Engineer: The target is a co-chaperone DjlA N-terminal domain-containing protein from Bacteroidota: MSTSPKGRSIKLEHFANLVALAYSDNFLDEQEQAFLSERAEEYGLPADEVQKLIKTADELKFIVPLNEEEKEEQLSDIVYMAMIDGDVHEKEYQLCLAIAEKLGFRKKDLDYVIELTKKLWS

The starting design is a 65-residue minibinder: MDEDREIIRELRIILRRLRRLEVRIAVYMERNGEGDEVLESIMEVLASIARELSRMLYELKERMQ

The two are predicted to dock like this:
Amino acid sequence: MSTSPKGRSIKLEHFANLVALAYSDNFLDEQEQAFLSERAEEYGLPADEVQKLIKTADELKFIVPLNEEEKEEQLSDIVYMAMIDGDVHEKEYQLCLAIAEKLGFRKKDLDYVIELTKKLWS
Amino acid sequence: MDEDREIIRELRIILRRLRRLEVRIAVYMERNGEGDEVLESIMEVLASIARELSRMLYELKERMQ
Repeated sequence: MSTSPKGRSIKLEHFANLVALAYSDNFLDEQEQAFLSERAEEYGLPADEVQKLIKTADELKFIVPLNEEEKEEQLSDIVYMAMIDGDVHEKEYQLCLAIAEKLGFRKKDLDYVIELTKKLWS
Repeated sequence: MDEDREIIRELRIILRRLRRLEVRIAVYMERNGEGDEVLESIMEVLASIARELSRMLYELKERMQ
């Protein structure tokens, strides 16, 4: 199934948000790179566009999705990526919080999702 | 080999949807019903499935090498 140009643009925007979060400390570790690669494959994103986004990660801006399913998907992905090595650094947490609030979630929502994710993933 | 890659792709999609559902239920419980035993049981089952799917995905990727 091919994604429509509009649908692909929305998924590319979601992917760009993940890249921006992962690059927030100016470093992409191997676990983050693997996660991003897997998400790009799931979205059917062209490899050259993916590589271009990763190479320009420090220039990316966050894009807020319009629908609720994409907001929930993005929250899930940013939490997963922030916790991928088991710890959430203060800078990553503050960025996750800023994104979560732009998505319409409260700090209590984010904190609870993180807390439950830690408990359930262990 | 093509079948193995398709299976892995489908499992990743399922895992992603499970994780999204966990987020949705967690937010709902925080806002409306932290003491809801049914929703808590659902969350535990979803997390258990997600952990097993992640393990199976790892094993399948190892087999393809």

What is the site like?

Analyst: Every outcome here is a prediction drawn from modeled target–binder complexes, so neither structures nor binding are measured. The site is mostly helical, mixing acidic target residues such as E38, E42, E72 and D109 with nonpolar ones such as L75, V113 and L120. The binder's first helix makes most of the contacts, largely through arginines and valines, while its second reaches target L120.

Engineer: What do the binder mutations E30D and K61R do?

Analyst: The design underperforms the start in silico. In the first helix, E30 lies against target K108 and Y112, and in the second, K61 forms a salt bridge with target E38. Both charges survive, so side-chain shape may matter, but the variant cannot be placed reliably.

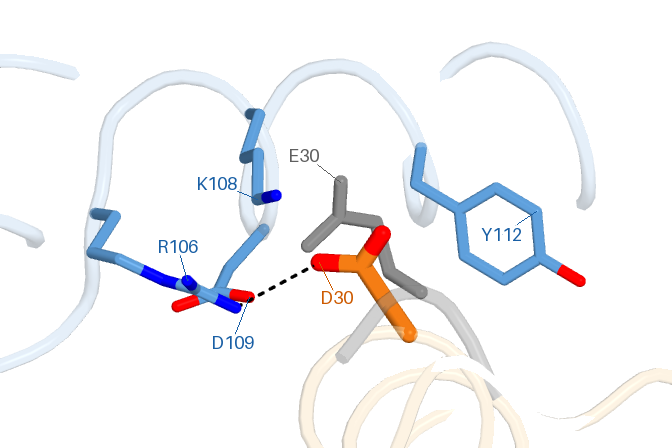
E30D near target R106, K108, D109 and Y112, with the old side chain gray, the new one orange and target residues blue. Each close-up shows one of several predicted models, with close polar atoms joined by dashes; the text counts only contacts that most of the models share.

Engineer: And R19N with M43I?

Analyst: They are expected to reduce affinity. Binder R19 rests on target Y80, and binder M43 on target L120. The new contacts are uncertain, though asparagine may be too short to replace arginine against an aromatic ring.

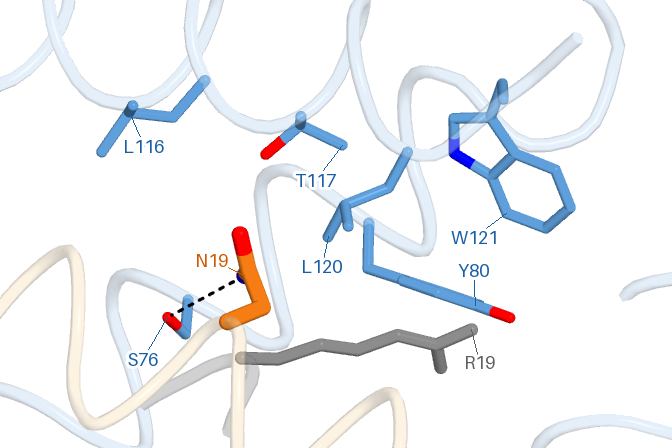
R19N with target Y80, L120 and W121.

Engineer: What about R24N, M43K and A47Y?

Analyst: This is expected to be a weaker binder, so the start remains the current lead. It removes the charge pairing R24 with target E72 and alters the second-helix residues touching target L120. Charge or bulk may suit that leucine poorly, but no dependable structure shows this.

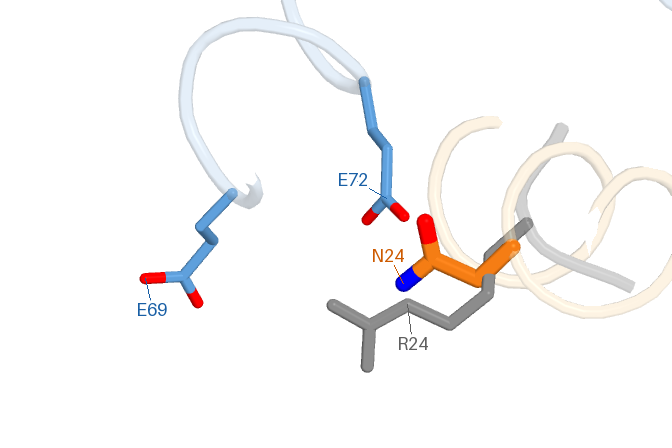
R24N beside target E69 and E72.

Engineer: How do I13D and A50I fare?

Analyst: The design outperforms the start in silico and becomes the current lead. Neither position, in the first and second helix respectively, touches the target steadily before or after, and binder R20 loses its salt bridge to target E73. The contacts don't explain the gain.

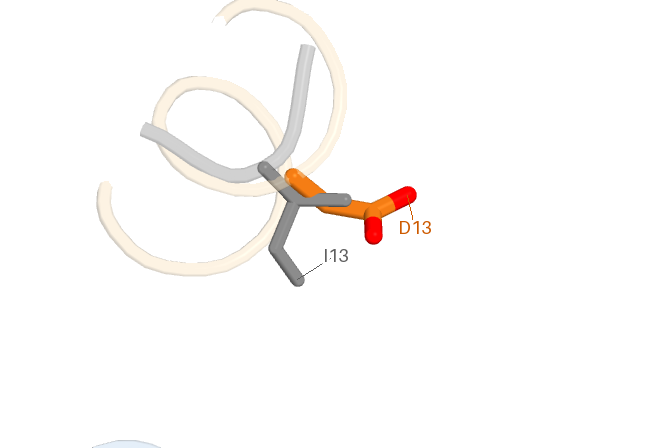
I13D, with no target residue close enough to draw.

Engineer: On that background, what about R16N and V23K?

Analyst: They are expected to reduce affinity sharply. In the current lead, R16 pairs with target E42 and E73, while binder V23 nestles against target L75, S76 and V113. The variant's placement is unclear. Burying a lysine there could be costly, as could losing the salt bridges.

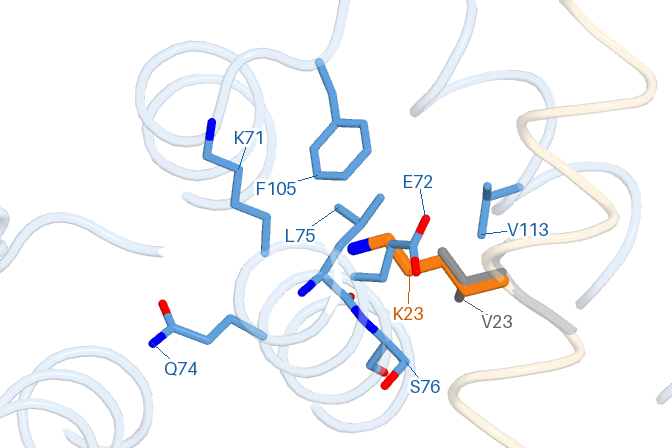
V23K laid onto the earlier design's pose, near target L75, S76 and V113.

Engineer: And R20D with E34I?

Analyst: A much weaker binder is expected. First-helix R20 lies along target E69, E72 and E73, forming a salt bridge with the first, while binder E34 sits in a loop without steady contact. Those acids may repel aspartate, although the new geometry is unresolved.

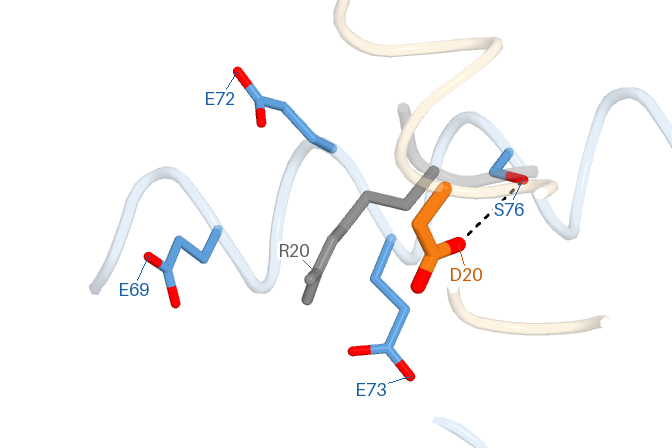
R20D among target E69, E72, E73 and S76.

Engineer: What happens with R19S and V23S?

Analyst: The design underperforms heavily in silico. Small, polar serines probably cannot replace the arginine's packing on target Y80 or the valine's on target L75 and V113. No trustworthy arrangement emerges to check this.

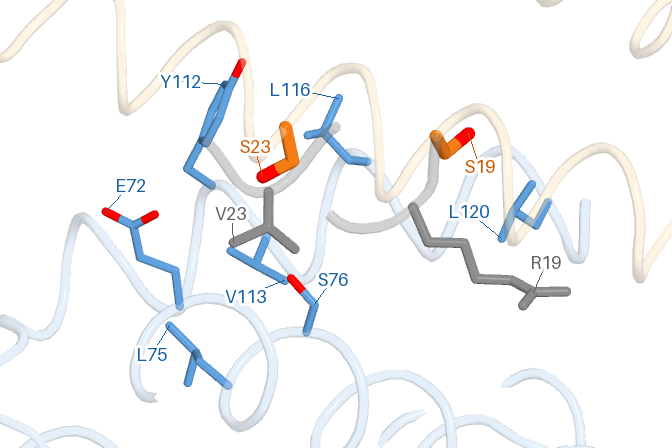
V23S and R19S with target L75, S76, V113 and L116.

Engineer: How about R19F and R20N?

Analyst: Affinity is expected to fall. Phenylalanine could in principle stack on target Y80, where the arginine rests, but asparagine gives up the salt bridge to target E69. The complex is too uncertain to say which mutation matters.

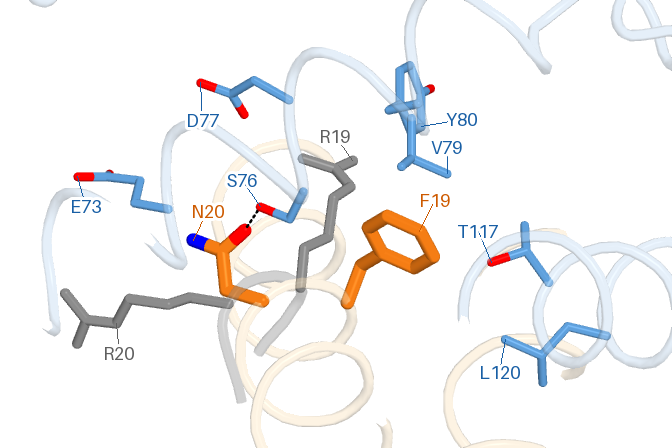
R20N and R19F near target E73, D77 and Y80.

Engineer: What of R16I, R31Y and A47V?

Analyst: This is expected to be a far weaker binder. It removes the arginines' salt bridges to target E42, E73 and D109, and enlarges the alanine against target L120. Lost charge pairing may contribute, but any replacement contacts are unknown.

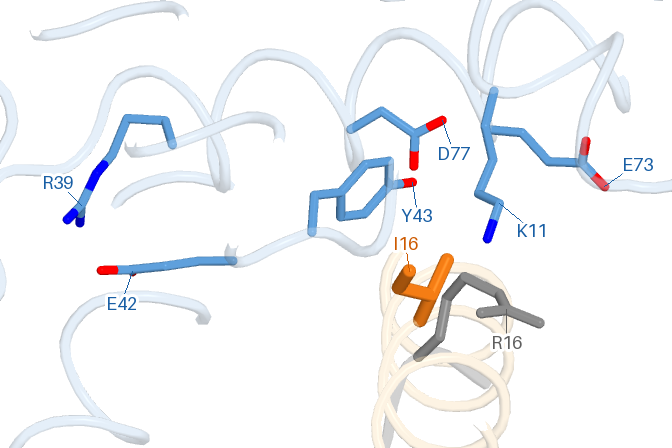
R16I with target R39, E42, E73 and D77.

Engineer: And R12Q with E34I?

Analyst: In silico, it underperforms by a wide margin. First-helix R12 pairs with target E41 and leans on target E42, and neutral glutamine cannot keep a salt bridge. The variant has no clear placement, and since loop mutation E34I also appears in an earlier large loss, it may share the blame.

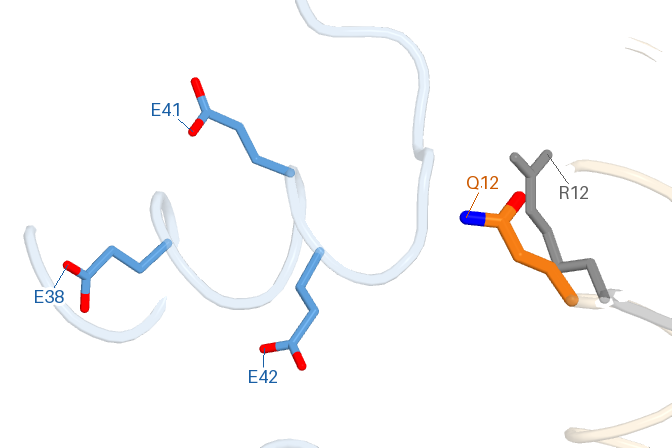
R12Q beside target E38, E41 and E42.

Engineer: What do R24H and E30H give?

Analyst: They are expected to reduce affinity. In the current lead, R24 pairs with target E72, and binder E30 with target R106. Mostly neutral histidines would probably sustain neither pairing, though their positions cannot be pinned down.

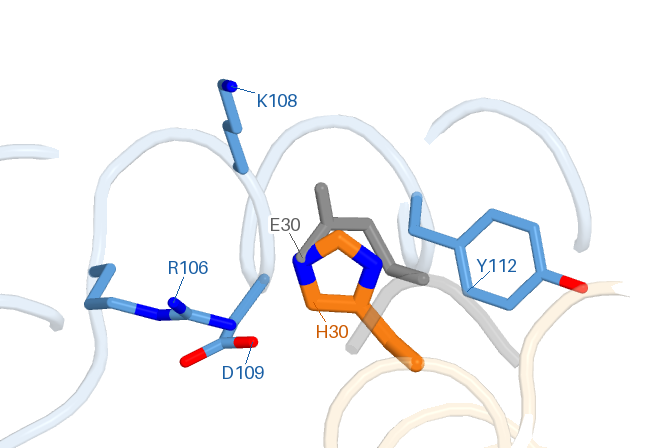
E30H near target R106, K108, D109 and Y112.

Engineer: What about R24K, R31L and A47N?

Analyst: This is expected to be a stronger binder, and it becomes the current lead. Binder R31 pairs with target D109 but sits near the positive target R106, whereas its leucine replacement packs against target E72, F105 and D109. Binder N47 keeps the contact with target L120 and adds a hydrogen bond to its backbone. Binder K24 gives up the bridge to target E72 and only grazes target S76.

The binder also shifts, its R16 leaving target E42 for target A34, F35 and E38, and its R12 losing the bridge to target E41. New packing and hydrogen bonding may outweigh the lost pairs, but no single mutation can be credited.

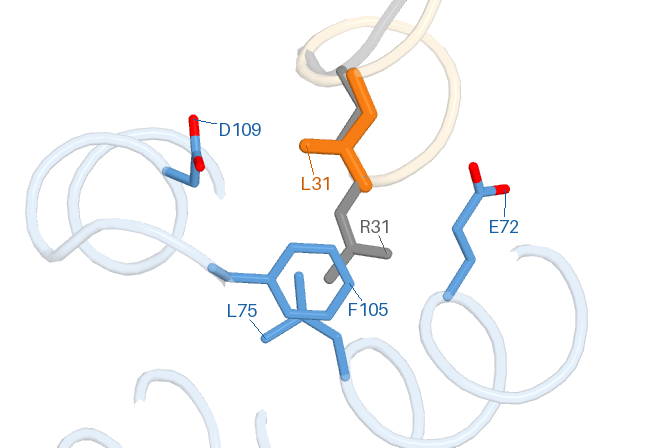
R31L with target E72, L75, F105 and D109, the old binder laid onto the new pose.

Engineer: From there, how do R17H, V23T and V27T fare?

Analyst: They are expected to reduce affinity greatly. Binder R17 now pairs with target E38 and E42, while the valines cover a stretch including target L75, V79, Y80, V113 and W121. Threonine resembles valine in shape, so its hydroxyl may be the problem, alongside the lost charge. The new contacts remain undetermined.

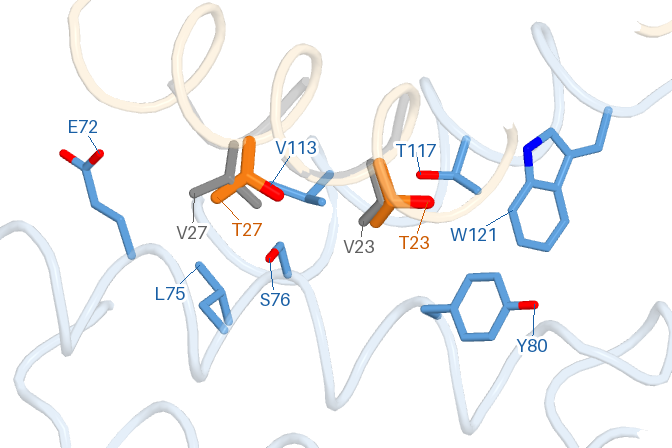
V23T and V27T against target L75, S76, Y80, V113 and W121.

Engineer: And M43W with N47W?

Analyst: The design strongly underperforms in silico. Both second-helix positions touch target L120 in the current lead. Tryptophans may crowd that spot and forfeit the asparagine's hydrogen bond, though no reliable fit is available to show it.

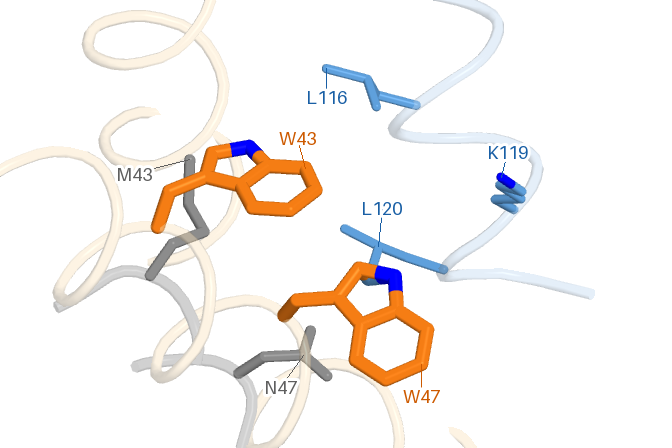
N47W and M43W near target L116, K119 and L120.

Engineer: What about R16I with K61E?

Analyst: The pair is expected to enhance affinity and is carried forward. Binder I16 keeps the packing on target A34, F35 and E38 without the salt bridge, and position 61 has no steady contact either way. Elsewhere, binder D13 gains contact with target E38, while binder R20 loses bridges to target E38 and E42.

R16I is also part of a large loss before the shift, when the arginine pairs with target E42 and E73. Its new, more nonpolar surroundings may suit isoleucine better, although the accompanying mutations differ too.

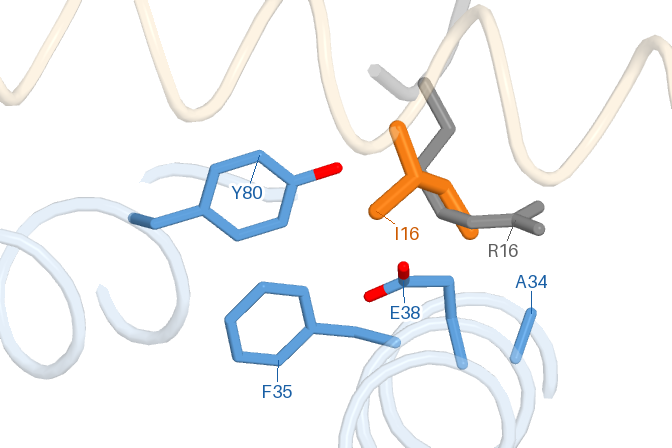
R16I with target A34, F35, E38 and Y80.

Engineer: How do R19F and A26M do?

Analyst: A far weaker binder is expected. Binder R19 lies against target Y80 and W121, and binder A26 against target L116. The variant's orientation is uncertain. A rigid ring may fit worse than flexible arginine, or methionine may overfill the alanine's space.

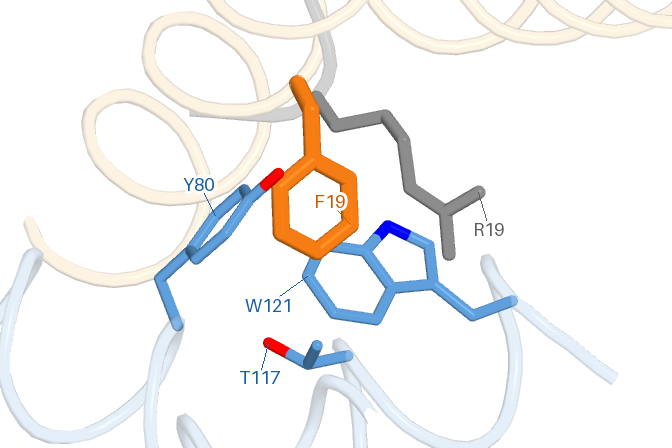
R19F laid onto the earlier design's pose, near target Y80, T117 and W121.

Engineer: And M1S with L15I?

Analyst: It underperforms the current lead in silico. Neither the terminal residue nor first-helix position 15 contacts the target steadily, before or after. Binder V27 gains contact with target E72, and binder E22 loses contact with target L120, which offers no clear explanation.

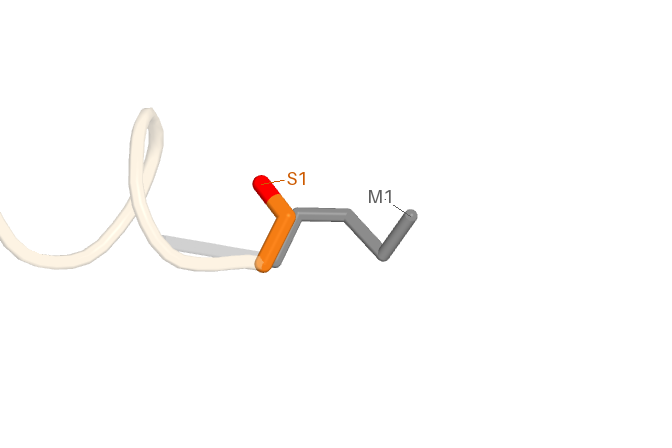
M1S, with no target residue near enough to draw.

Engineer: What about R20S and M43L?

Analyst: The design outperforms the current lead in silico, and both mutations are kept. Binder R20 pairs with target E73 and D77 but lies against the like-charged target R39. Serine instead hydrogen-bonds to that arginine, plausibly relieving repulsion. Binder L43 preserves the packing on target L120 and may contribute too. Binder K24 also gains a backbone hydrogen bond with target S76, and binder A26 reaches target V113.

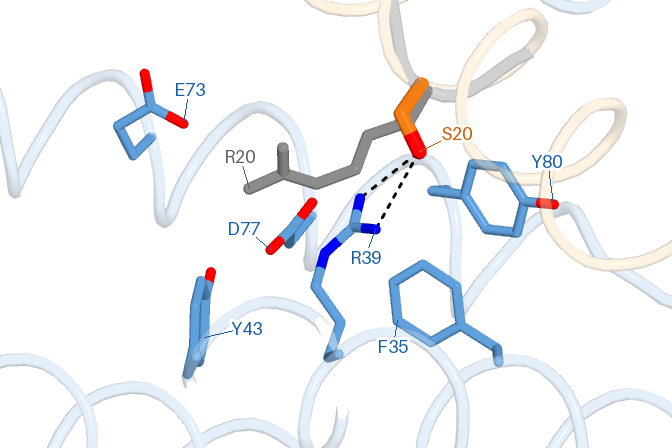
R20S among target R39, E73, D77 and Y80.

Engineer: Which design is best overall?

Analyst: That one, which is expected to be a much stronger binder than the start and has a confidently predicted interface. It carries I13D, R16I, R20S, R24K, R31L, M43L, A47N, A50I and K61E: MDEDREIIRELRDILIRLRSLEVKIAVYMELNGEGDEVLESILEVLNSIIRELSRMLYELEERMQ

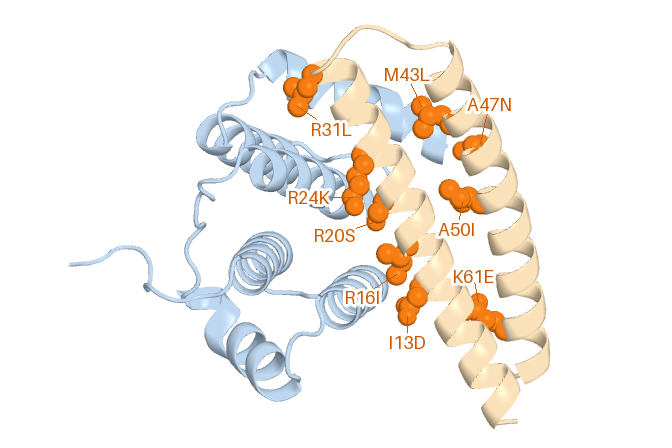
The final complex, with the target pale blue, the binder pale orange and side chains that differ from the start as orange spheres.

Engineer: So what does this target want from a binder?

Analyst: The predictions favor a largely nonpolar face on the first helix. Binder V23, A26 and V27 cover target L75, V79, V113, L116 and W121, flanked by binder I16 on target F35 and binder L31 on target F105. They also favor keeping binder R19 against target Y80 and W121, with matched polar partners nearby: binder R17 for target E38, binder E30 for target R106, and a small hydrogen-bonding side chain at binder position 20 for target R39. On the second helix, they favor leucine at 43 against target L120 and asparagine at 47 bonding to its backbone.

They disfavor designs with polar residues at binder position 23, replacements at 19 or 30, or bulky aromatics at 43 and 47. Arginines at 16, 20 and 31, each at some stage close to a target arginine, appear replaceable, but only with certain side chains and backgrounds. Since every design changes several residues together, these preferences remain inferences.